Antibody variants against UPF0250 protein DPBNPPHM_04127

Our target is UPF0250 protein DPBNPPHM_04127, from Gammaproteobacteria: MAKPVNQEPPKIEFPCRYSIRVLGEGHDQFIDRVVEIIQGHAPELKREHAKAKNSSKGTWLSVHVVIDATGEEQLAAIHMSLKAYASVKMVI

We start from this antibody Fv, with its heavy chain (HC) and light chain (LC) each numbered sequentially: VH: QVQLQQWGAGLLKPSETLSLTCAVYGGSVSSSDWSWIRQPPGKGLEWIGEIDQSLNGDYNPSLKSRVTMSVDTSKNQFSLKVSSVTAADTAVYFCARIHGFSLALDVWGKGTTVTVSS VL: QSVLTQPPSASGTPGQRVSISCSGSSSKFADENVWWYQQLPGTAPKLLIFHNNFRPSGVPDRFSGSKSGTSASLAISGLRSEDEADYYCAATLIEEFVRVFGTGTKVTVL

Co-folded model of the target and the binder:
Amino acid sequence: MAKPVNQEPPKIEFPCRYSIRVLGEGHDQFIDRVVEIIQGHAPELKREHAKAKNSSKGTWLSVHVVIDATGEEQLAAIHMSLKAYASVKMVI
Amino acid sequence: QVQLQQWGAGLLKPSETLSLTCAVYGGSVSSSDWSWIRQPPGKGLEWIGEIDQSLNGDYNPSLKSRVTMSVDTSKNQFSLKVSSVTAADTAVYFCARIHGFSLALDVWGKGTTVTVSS
Amino acid sequence: QSVLTQPPSASGTPGQRVSISCSGSSSKFADENVWWYQQLPGTAPKLLIFHNNFRPSGVPDRFSGSKSGTSASLAISGLRSEDEADYYCAATLIEEFVRVFGTGTKVTVL
Repeated sequence: MAKPVNQEPPKIEFPCRYSIRVLGEGHDQFIDRVVEIIQGHAPELKREHAKAKNSSKGTWLSVHVVIDATGEEQLAAIHMSLKAYASVKMVI
Repeated sequence: QVQLQQWGAGLLKPSETLSLTCAVYGGSVSSSDWSWIRQPPGKGLEWIGEIDQSLNGDYNPSLKSRVTMSVDTSKNQFSLKVSSVTAADTAVYFCARIHGFSLALDVWGKGTTVTVSS
Repeated sequence: QSVLTQPPSASGTPGQRVSISCSGSSSKFADENVWWYQQLPGTAPKLLIFHNNFRPSGVPDRFSGSKSGTSASLAISGLRSEDEADYYCAATLIEEFVRVFGTGTKVTVL
């Protein structure tokens, strides 16, 4: 069996406010799609609370959300789902 | 528990290519992203770059033109090359694992001292 | 090449609280997360704090992190002799796809 995503365990006290930043392609659907993916795991996230900025050169878009995270399994699932989206370059 | 063991030539002449390898034990090189960091004598840490399994890499802009990183899944290893070295490349070089959602450098190799003669 | 500035040193006696600042020169640093690493003499760095204030398993709770605006801070409460080490903050500059380390702080236990 493959090693799990962490080998901690980290000791995060949940629930907590957790910042997620997603960098990827600057196309029309990117922000909405990123929010939709995160909402699949954190349904309280509202689209209007996502903040997006273009990169300095305009090639990339950065989406920032803060969620009320409920567990490490939720955070790992969000990370994996975002990385599976082809337009995503980096998840922080 | 994941452990990293690293090796490579420790003494180089100017203009040679630095080549370092990091072997992954207790896990798969395919399960994480990986990074190299260096530390010149008596100085701070400097990020060299990182690479994922799709061979997409991000590199320190000051080094990017001279750096190549690679992954060998059959040997469960990842590697760093730095071309055209000078005395300024003298440092201890560390390999490290990038943890999934935290993106922390959470497992480090013990370091390889590289000296470039003047 | 680092843009994260730390004081070069900090000191305290056993039991004291020591704080280490980490300041970014860019206004964009206000939106970035910060990691902290401890490097004991002669060893590889070790993760202390990730995403500003989260502590991984095995890190004593006397280590804490915070971030406000363009400044982040690591605090060590109940200082012990084994805390004598170099401490580095780090961030990912997401628009540039790079990691950057702070200049480093040597903590001395008097």

Every structure and outcome here reflects a computed view of the interface, and none is a laboratory measurement.

We begin with LC F54M, in CDR-L2, and predicted binding is unchanged. The phenylalanine rests against the target's Ile12, Cys16 and Tyr18, and methionine covers the same patch, so a flexible hydrophobic side chain seems able to replace the ring. Elsewhere, hydrogen bonds form to target Gln7 and Lys11, while salt bridges to target Lys83 and Lys89 disappear. The starting design remains the current lead.

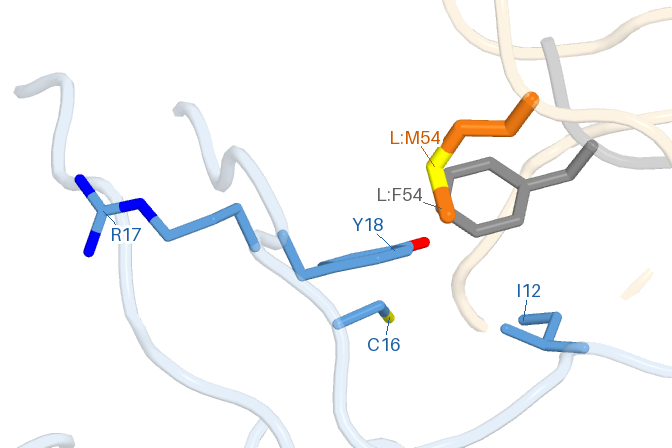
LC F54M, with the old side chain in gray, the new one in orange, and target Ile12, Cys16, Arg17 and Tyr18 in blue. Dashes in these pictures mark polar contacts in a single prediction; only those that persist from model to model count as bonds in the text.

With LC E95R, in CDR-L3, predicted affinity decreases. The glutamate lies against target Ser55 and hydrogen-bonds to target Ser56, including its backbone. Arginine cannot be placed reliably, so we have no new contacts to read. Reversing the charge near target Lys53 is a plausible cause.

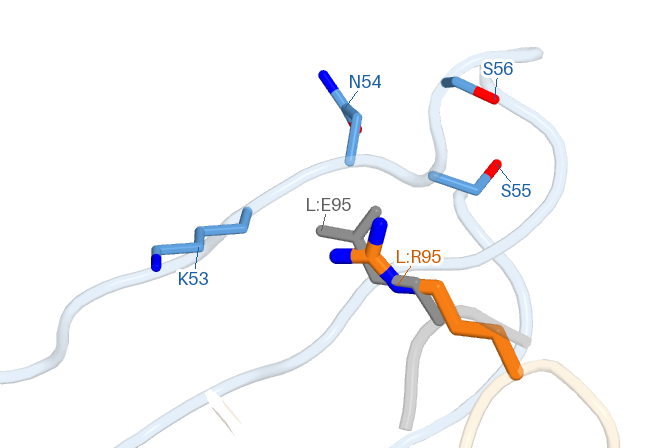
LC E95R beside target Lys53, Asn54, Ser55 and Ser56.

LC E95T, at the same position, also reduces predicted binding. Again no dependable pose emerges. Threonine is short, branched and neutral, which suggests that removing the carboxylate is costly even when no positive charge takes its place. We keep the glutamate.

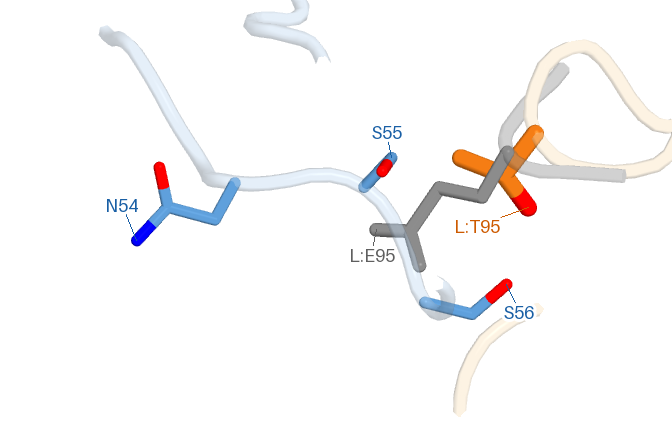
LC E95T with target Asn54, Ser55 and Ser56.

Now take HC F101W, in CDR-H3, where predicted affinity increases. Phenylalanine sits against target Ile12 and a helical surface made of Glu72, Leu75, Ala76 and His79. Tryptophan keeps all of these and also reaches target Tyr18, although LC Ser57 leaves target Lys11. The larger ring probably fills this site more completely. This variant becomes the current lead.

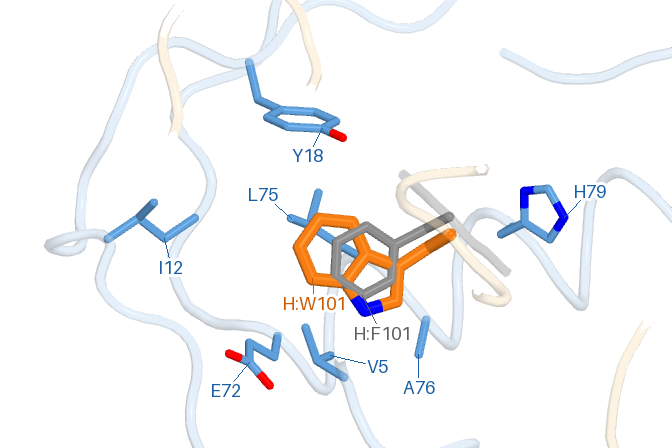
HC F101W among target Ile12, Tyr18, Glu72, Leu75, Ala76 and His79.

The swap HC W101H sharply reduces predicted binding. Where tryptophan spans from target Tyr18 to the helix, histidine has no pose we can trust. Its ring is smaller and more polar, and we can infer that it offers too little hydrophobic surface here. Tryptophan stays.

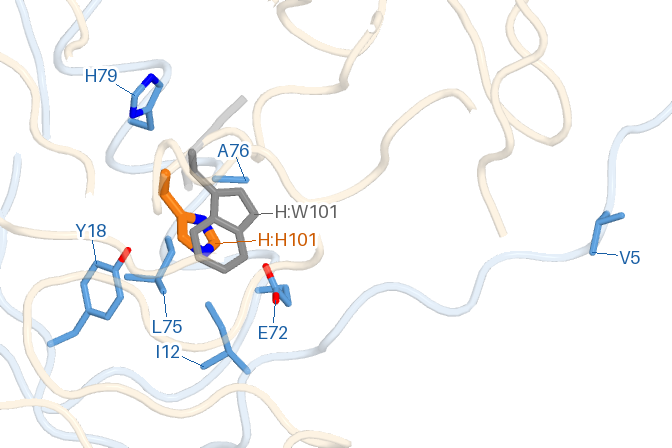
HC W101H with target Ile12, Tyr18 and the helix residues Glu72, Leu75, Ala76 and His79.

Further along CDR-H3, HC L103Q improves predicted binding. Leucine and glutamine both lie against target His79 and Ile92, so the visible differences are elsewhere. LC Asp31 now meets target His64, LC Asn33 hydrogen-bonds to the backbone of target Ser19, and LC Trp35 settles against target Ile92. In exchange, HC Gly100 loses its hydrogen bond to target His79, LC Glu95 its bond to the backbone of target Ser56, and LC Phe97 its contact with target Met90. The benefit may come from a small resettling of the light chain, though that is an inference. We carry this swap forward in the current lead.

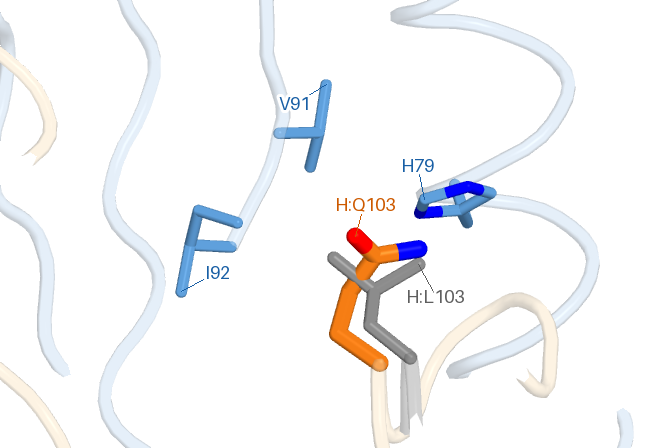
HC L103Q next to target His79, Val91 and Ile92.

LC F97D, in CDR-L3, leaves predicted binding about where it was. Phenylalanine contacts target Leu23, Trp60 and Lys89. Aspartate trades that packing for a salt bridge to the same lysine, while HC Asp58 loses its own bridge to it. One acid appears simply to take over from another, and the swap is not kept.

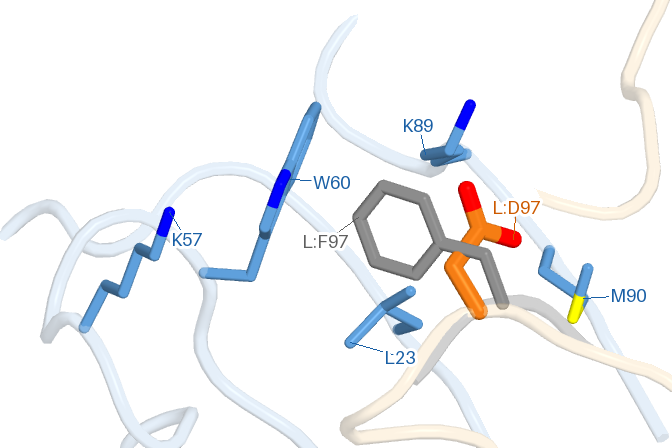
LC F97D near target Leu23, Trp60, Lys89 and Met90.

Next is LC H51I, in CDR-L2, and predicted affinity decreases. Histidine both leans on target Tyr18 and hydrogen-bonds to it, whereas isoleucine keeps only the packing. The contacts from LC Asp31 to target His64 and from LC Asn33 to target Ser19 also go, although HC Trp101 picks up target Ile12, a contact that comes and goes between models. The histidine's polar bond seems to matter, perhaps by positioning neighboring CDR-L1 as well, and histidine stays.

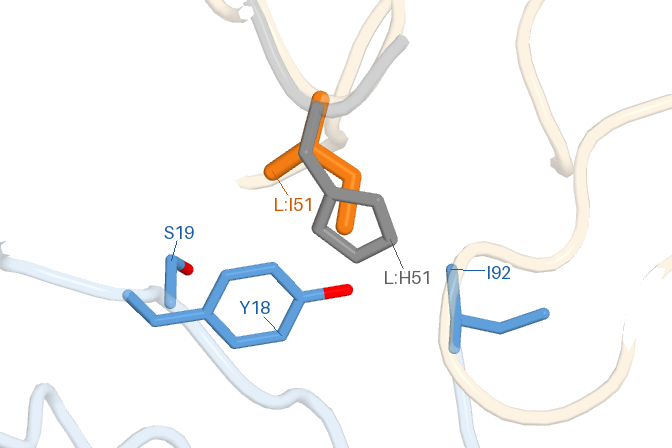
LC H51I alongside target Tyr18, Ser19 and Ile92.

For LC R55H, in the same loop, predicted binding is unchanged. Arginine only grazes target Lys11, and histidine only grazes target Pro10. There is apparently little to gain or lose with such light contact, and the current lead stands.

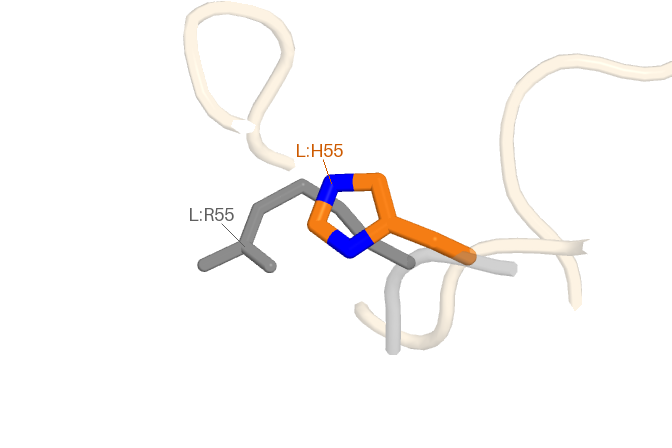
LC R55H, with no target residue near enough to be drawn.

HC V107E, at the end of CDR-H3, makes no real difference to predicted affinity. Valine has no consistent partner on the target, and glutamate just brushes target Gln7. The added charge probably stays mostly in solvent. We keep the valine.

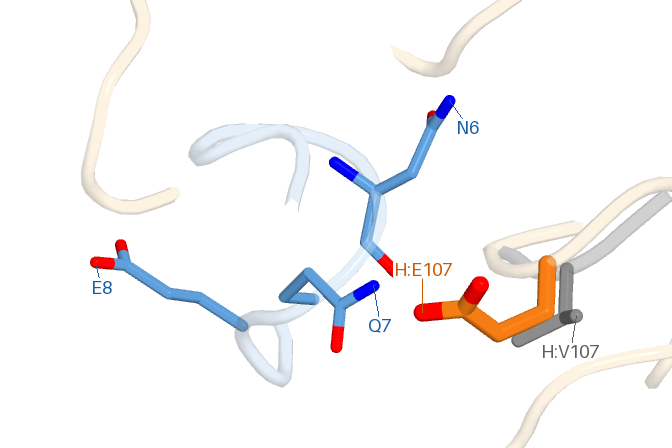
HC V107E with target Asn6, Gln7 and Glu8.

With HC S102N, also in CDR-H3, predicted binding holds steady. Serine sits against target Pro10, while asparagine makes only a glancing contact with target Tyr18. Either small polar residue seems acceptable, and serine remains in the current lead.

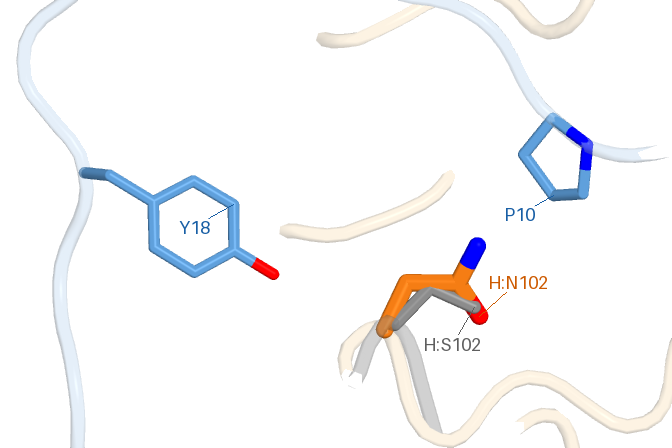
HC S102N near target Pro10 and Tyr18.

Back in CDR-L3, LC F97Q increases predicted affinity. Glutamine keeps the phenylalanine's contact with target Leu23, gives up Trp60 and Lys89, and adds Met90. Elsewhere, LC Asp31 loses a backbone hydrogen bond to target Arg21. These contacts do not clearly explain the gain. Taken with the aspartate variant, the result suggests that the ring is dispensable and that a slimmer, neutral side chain may fit more comfortably. This variant is now the current lead.

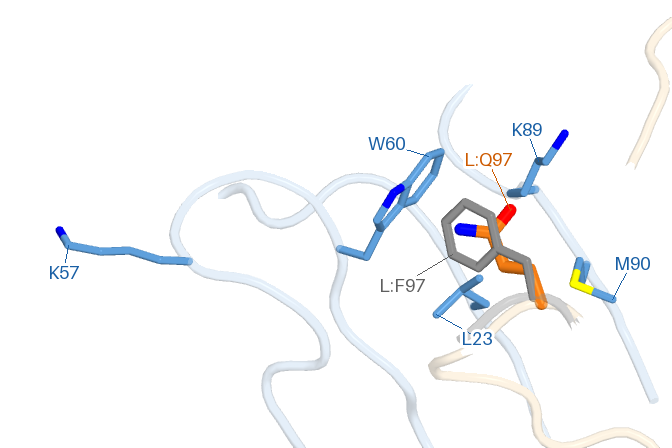
LC F97Q among target Leu23, Trp60, Lys89 and Met90.

HC G100S, in CDR-H3, leaves predicted affinity level. Glycine scarcely reaches target His79, whereas serine makes a backbone hydrogen bond to it, and LC Asp31 recovers its bond to target Arg21. Notice that extra hydrogen bonds need not help, possibly because they replace bonds to water. Glycine is retained.

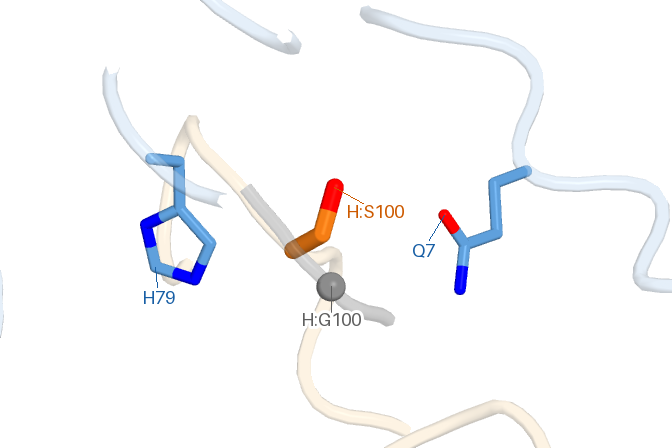
HC G100S with target Gln7 and His79.

When we make HC W101K, predicted binding is reduced. Tryptophan covers target Tyr18, Glu72, Leu75, Ala76 and His79, but lysine merely skims the last two. The pose moves, and HC Gly100 gains a backbone hydrogen bond to target His79. No salt bridge to target Glu72 appears, so the thin, charged chain seems to offer little in return for the lost ring. The current lead keeps tryptophan.

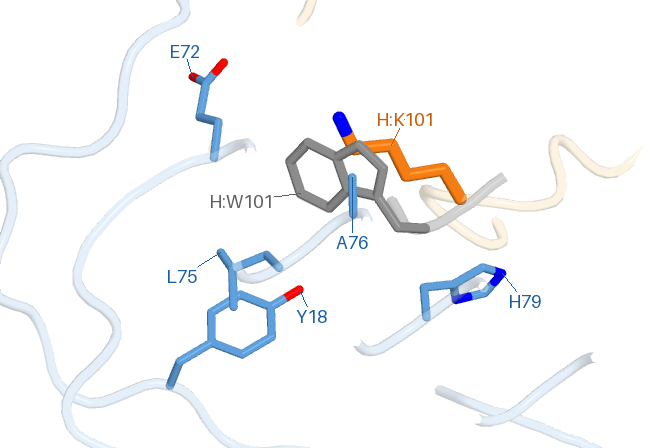
HC W101K beside target Tyr18, Glu72, Leu75, Ala76 and His79.

With HC W101Y, predicted binding is unchanged. Tyrosine meets all of the tryptophan's partners and target Ile12 as well. Both side chains extend further than phenylalanine or histidine and both reach target Tyr18, which fits a preference for a large aromatic residue. With no advantage to tyrosine, we stay with tryptophan.

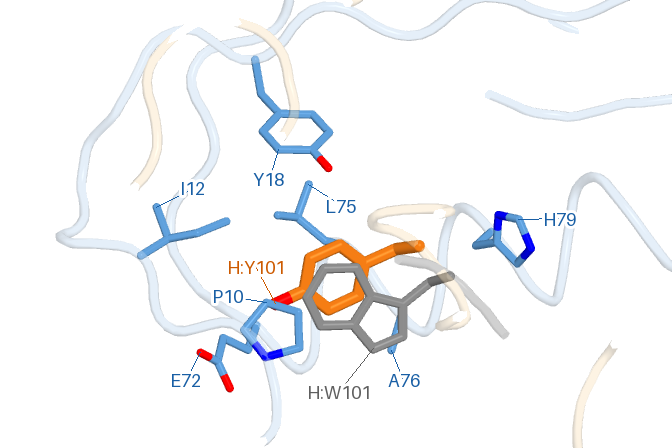
HC W101Y among target Ile12, Tyr18, Glu72, Leu75, Ala76 and His79.

LC E95D gives about the same predicted affinity as the current lead. By now the glutamate forms a salt bridge with target Arg21, lies against Ser55 and Ser62, and hydrogen-bonds to Ser62. With aspartate the pose adjusts: the bridge moves to target Lys53, the Ser62 bond survives, and backbone hydrogen bonds form to target Ser55 and Ser56. Set beside arginine and threonine, this suggests that negative charge matters more than exact length. Glutamate stays.

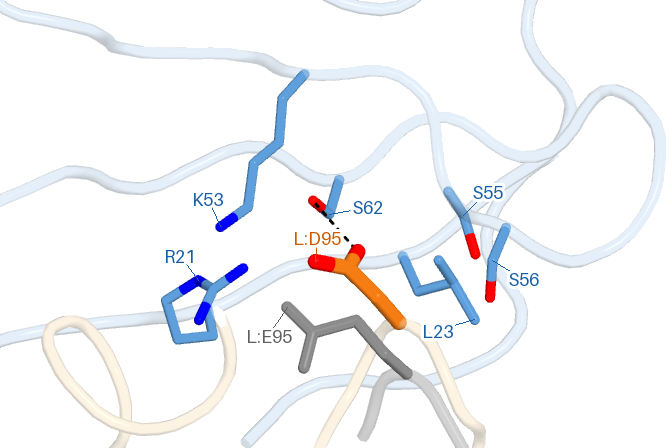
LC E95D with target Arg21, Lys53, Ser55, Ser56 and Ser62.

The swap LC R55Q has no appreciable effect on predicted binding. Arginine and glutamine each make only faint contact with target Lys11. As with histidine, this position at the rim seems tolerant, and we leave it as it is.

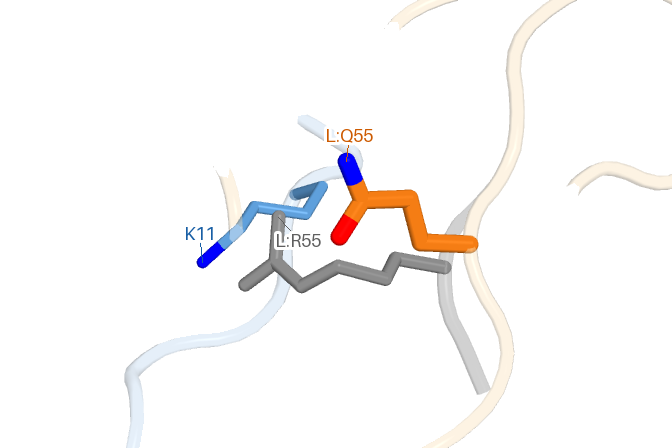
LC R55Q near target Lys11.

For LC I94E, in CDR-L3, predicted affinity decreases. Isoleucine lies across the target's strand residues Arg21, Val22, Leu23, Met90 and Ile92. Glutamate still touches Arg21 and Leu23, adding a salt bridge to the arginine and a hydrogen bond to target Ser62, but it loses the rest. The binder also repositions. HC Trp101 gains a backbone hydrogen bond to target Tyr18, LC Pro56 meets target Pro10, and LC Thr92 meets target Met90. Meanwhile HC Gln103 leaves target Ile92, LC Asp31 leaves target His64, and LC Glu32 loses its bridge to target Arg21. The likely problem is that hydrophobic packing is sacrificed for a bridge that only displaces another. Isoleucine is kept.

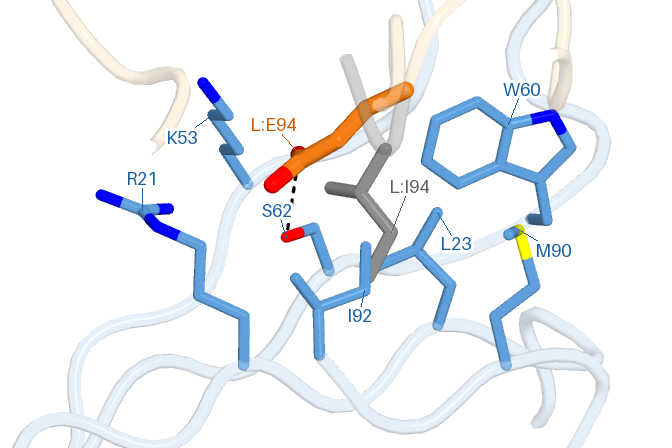
LC I94E among target Arg21, Leu23, Ser62, Met90 and Ile92.

The best design overall carries HC F101W, HC L103Q and LC F97Q. Its predicted binding is greatly improved over the start, and its interface is modelled with confidence.

Here is its sequence: VH: QVQLQQWGAGLLKPSETLSLTCAVYGGSVSSSDWSWIRQPPGKGLEWIGEIDQSLNGDYNPSLKSRVTMSVDTSKNQFSLKVSSVTAADTAVYFCARIHGWSQALDVWGKGTTVTVSS VL: QSVLTQPPSASGTPGQRVSISCSGSSSKFADENVWWYQQLPGTAPKLLIFHNNFRPSGVPDRFSGSKSGTSASLAISGLRSEDEADYYCAATLIEEQVRVFGTGTKVTVL

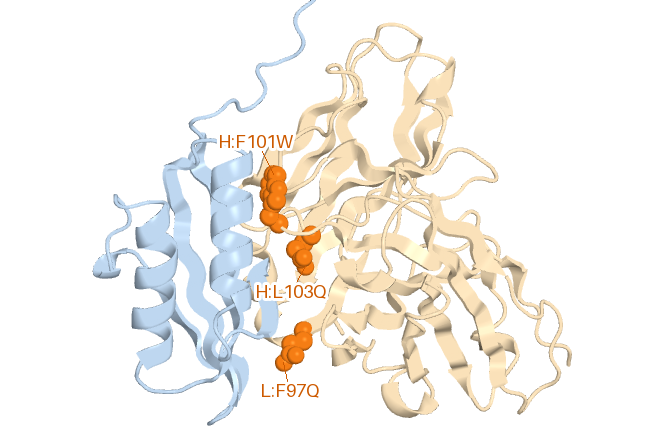
The whole final complex, with the target in pale blue, the binder in pale orange, and the side chains that differ from the start as orange spheres.

So what does this target want from a binder? The predictions favor a large aromatic residue at HC 101, tryptophan or tyrosine, spanning from target Tyr18 to the helix around Leu75. They favor hydrophobic isoleucine at LC 94 against the target's strands, and histidine at LC 51, where it can both pack and hydrogen-bond with target Tyr18. At LC 95 they favor an acid, which joins LC Asp31 and LC Glu32 in facing the target's basic Arg21, Lys51 and Lys53.

Around those positions, glutamine is preferred to leucine at HC 103 and to phenylalanine at LC 97, while LC 54 accepts phenylalanine or methionine. The swaps tried at LC 55 and at HC 100, 102 and 107 matter little. What the predictions tell us to avoid is histidine or lysine at HC 101, losing the acid at LC 95, losing the hydrogen bond at LC 51, and trading the hydrophobic packing at LC 94 for a negative charge.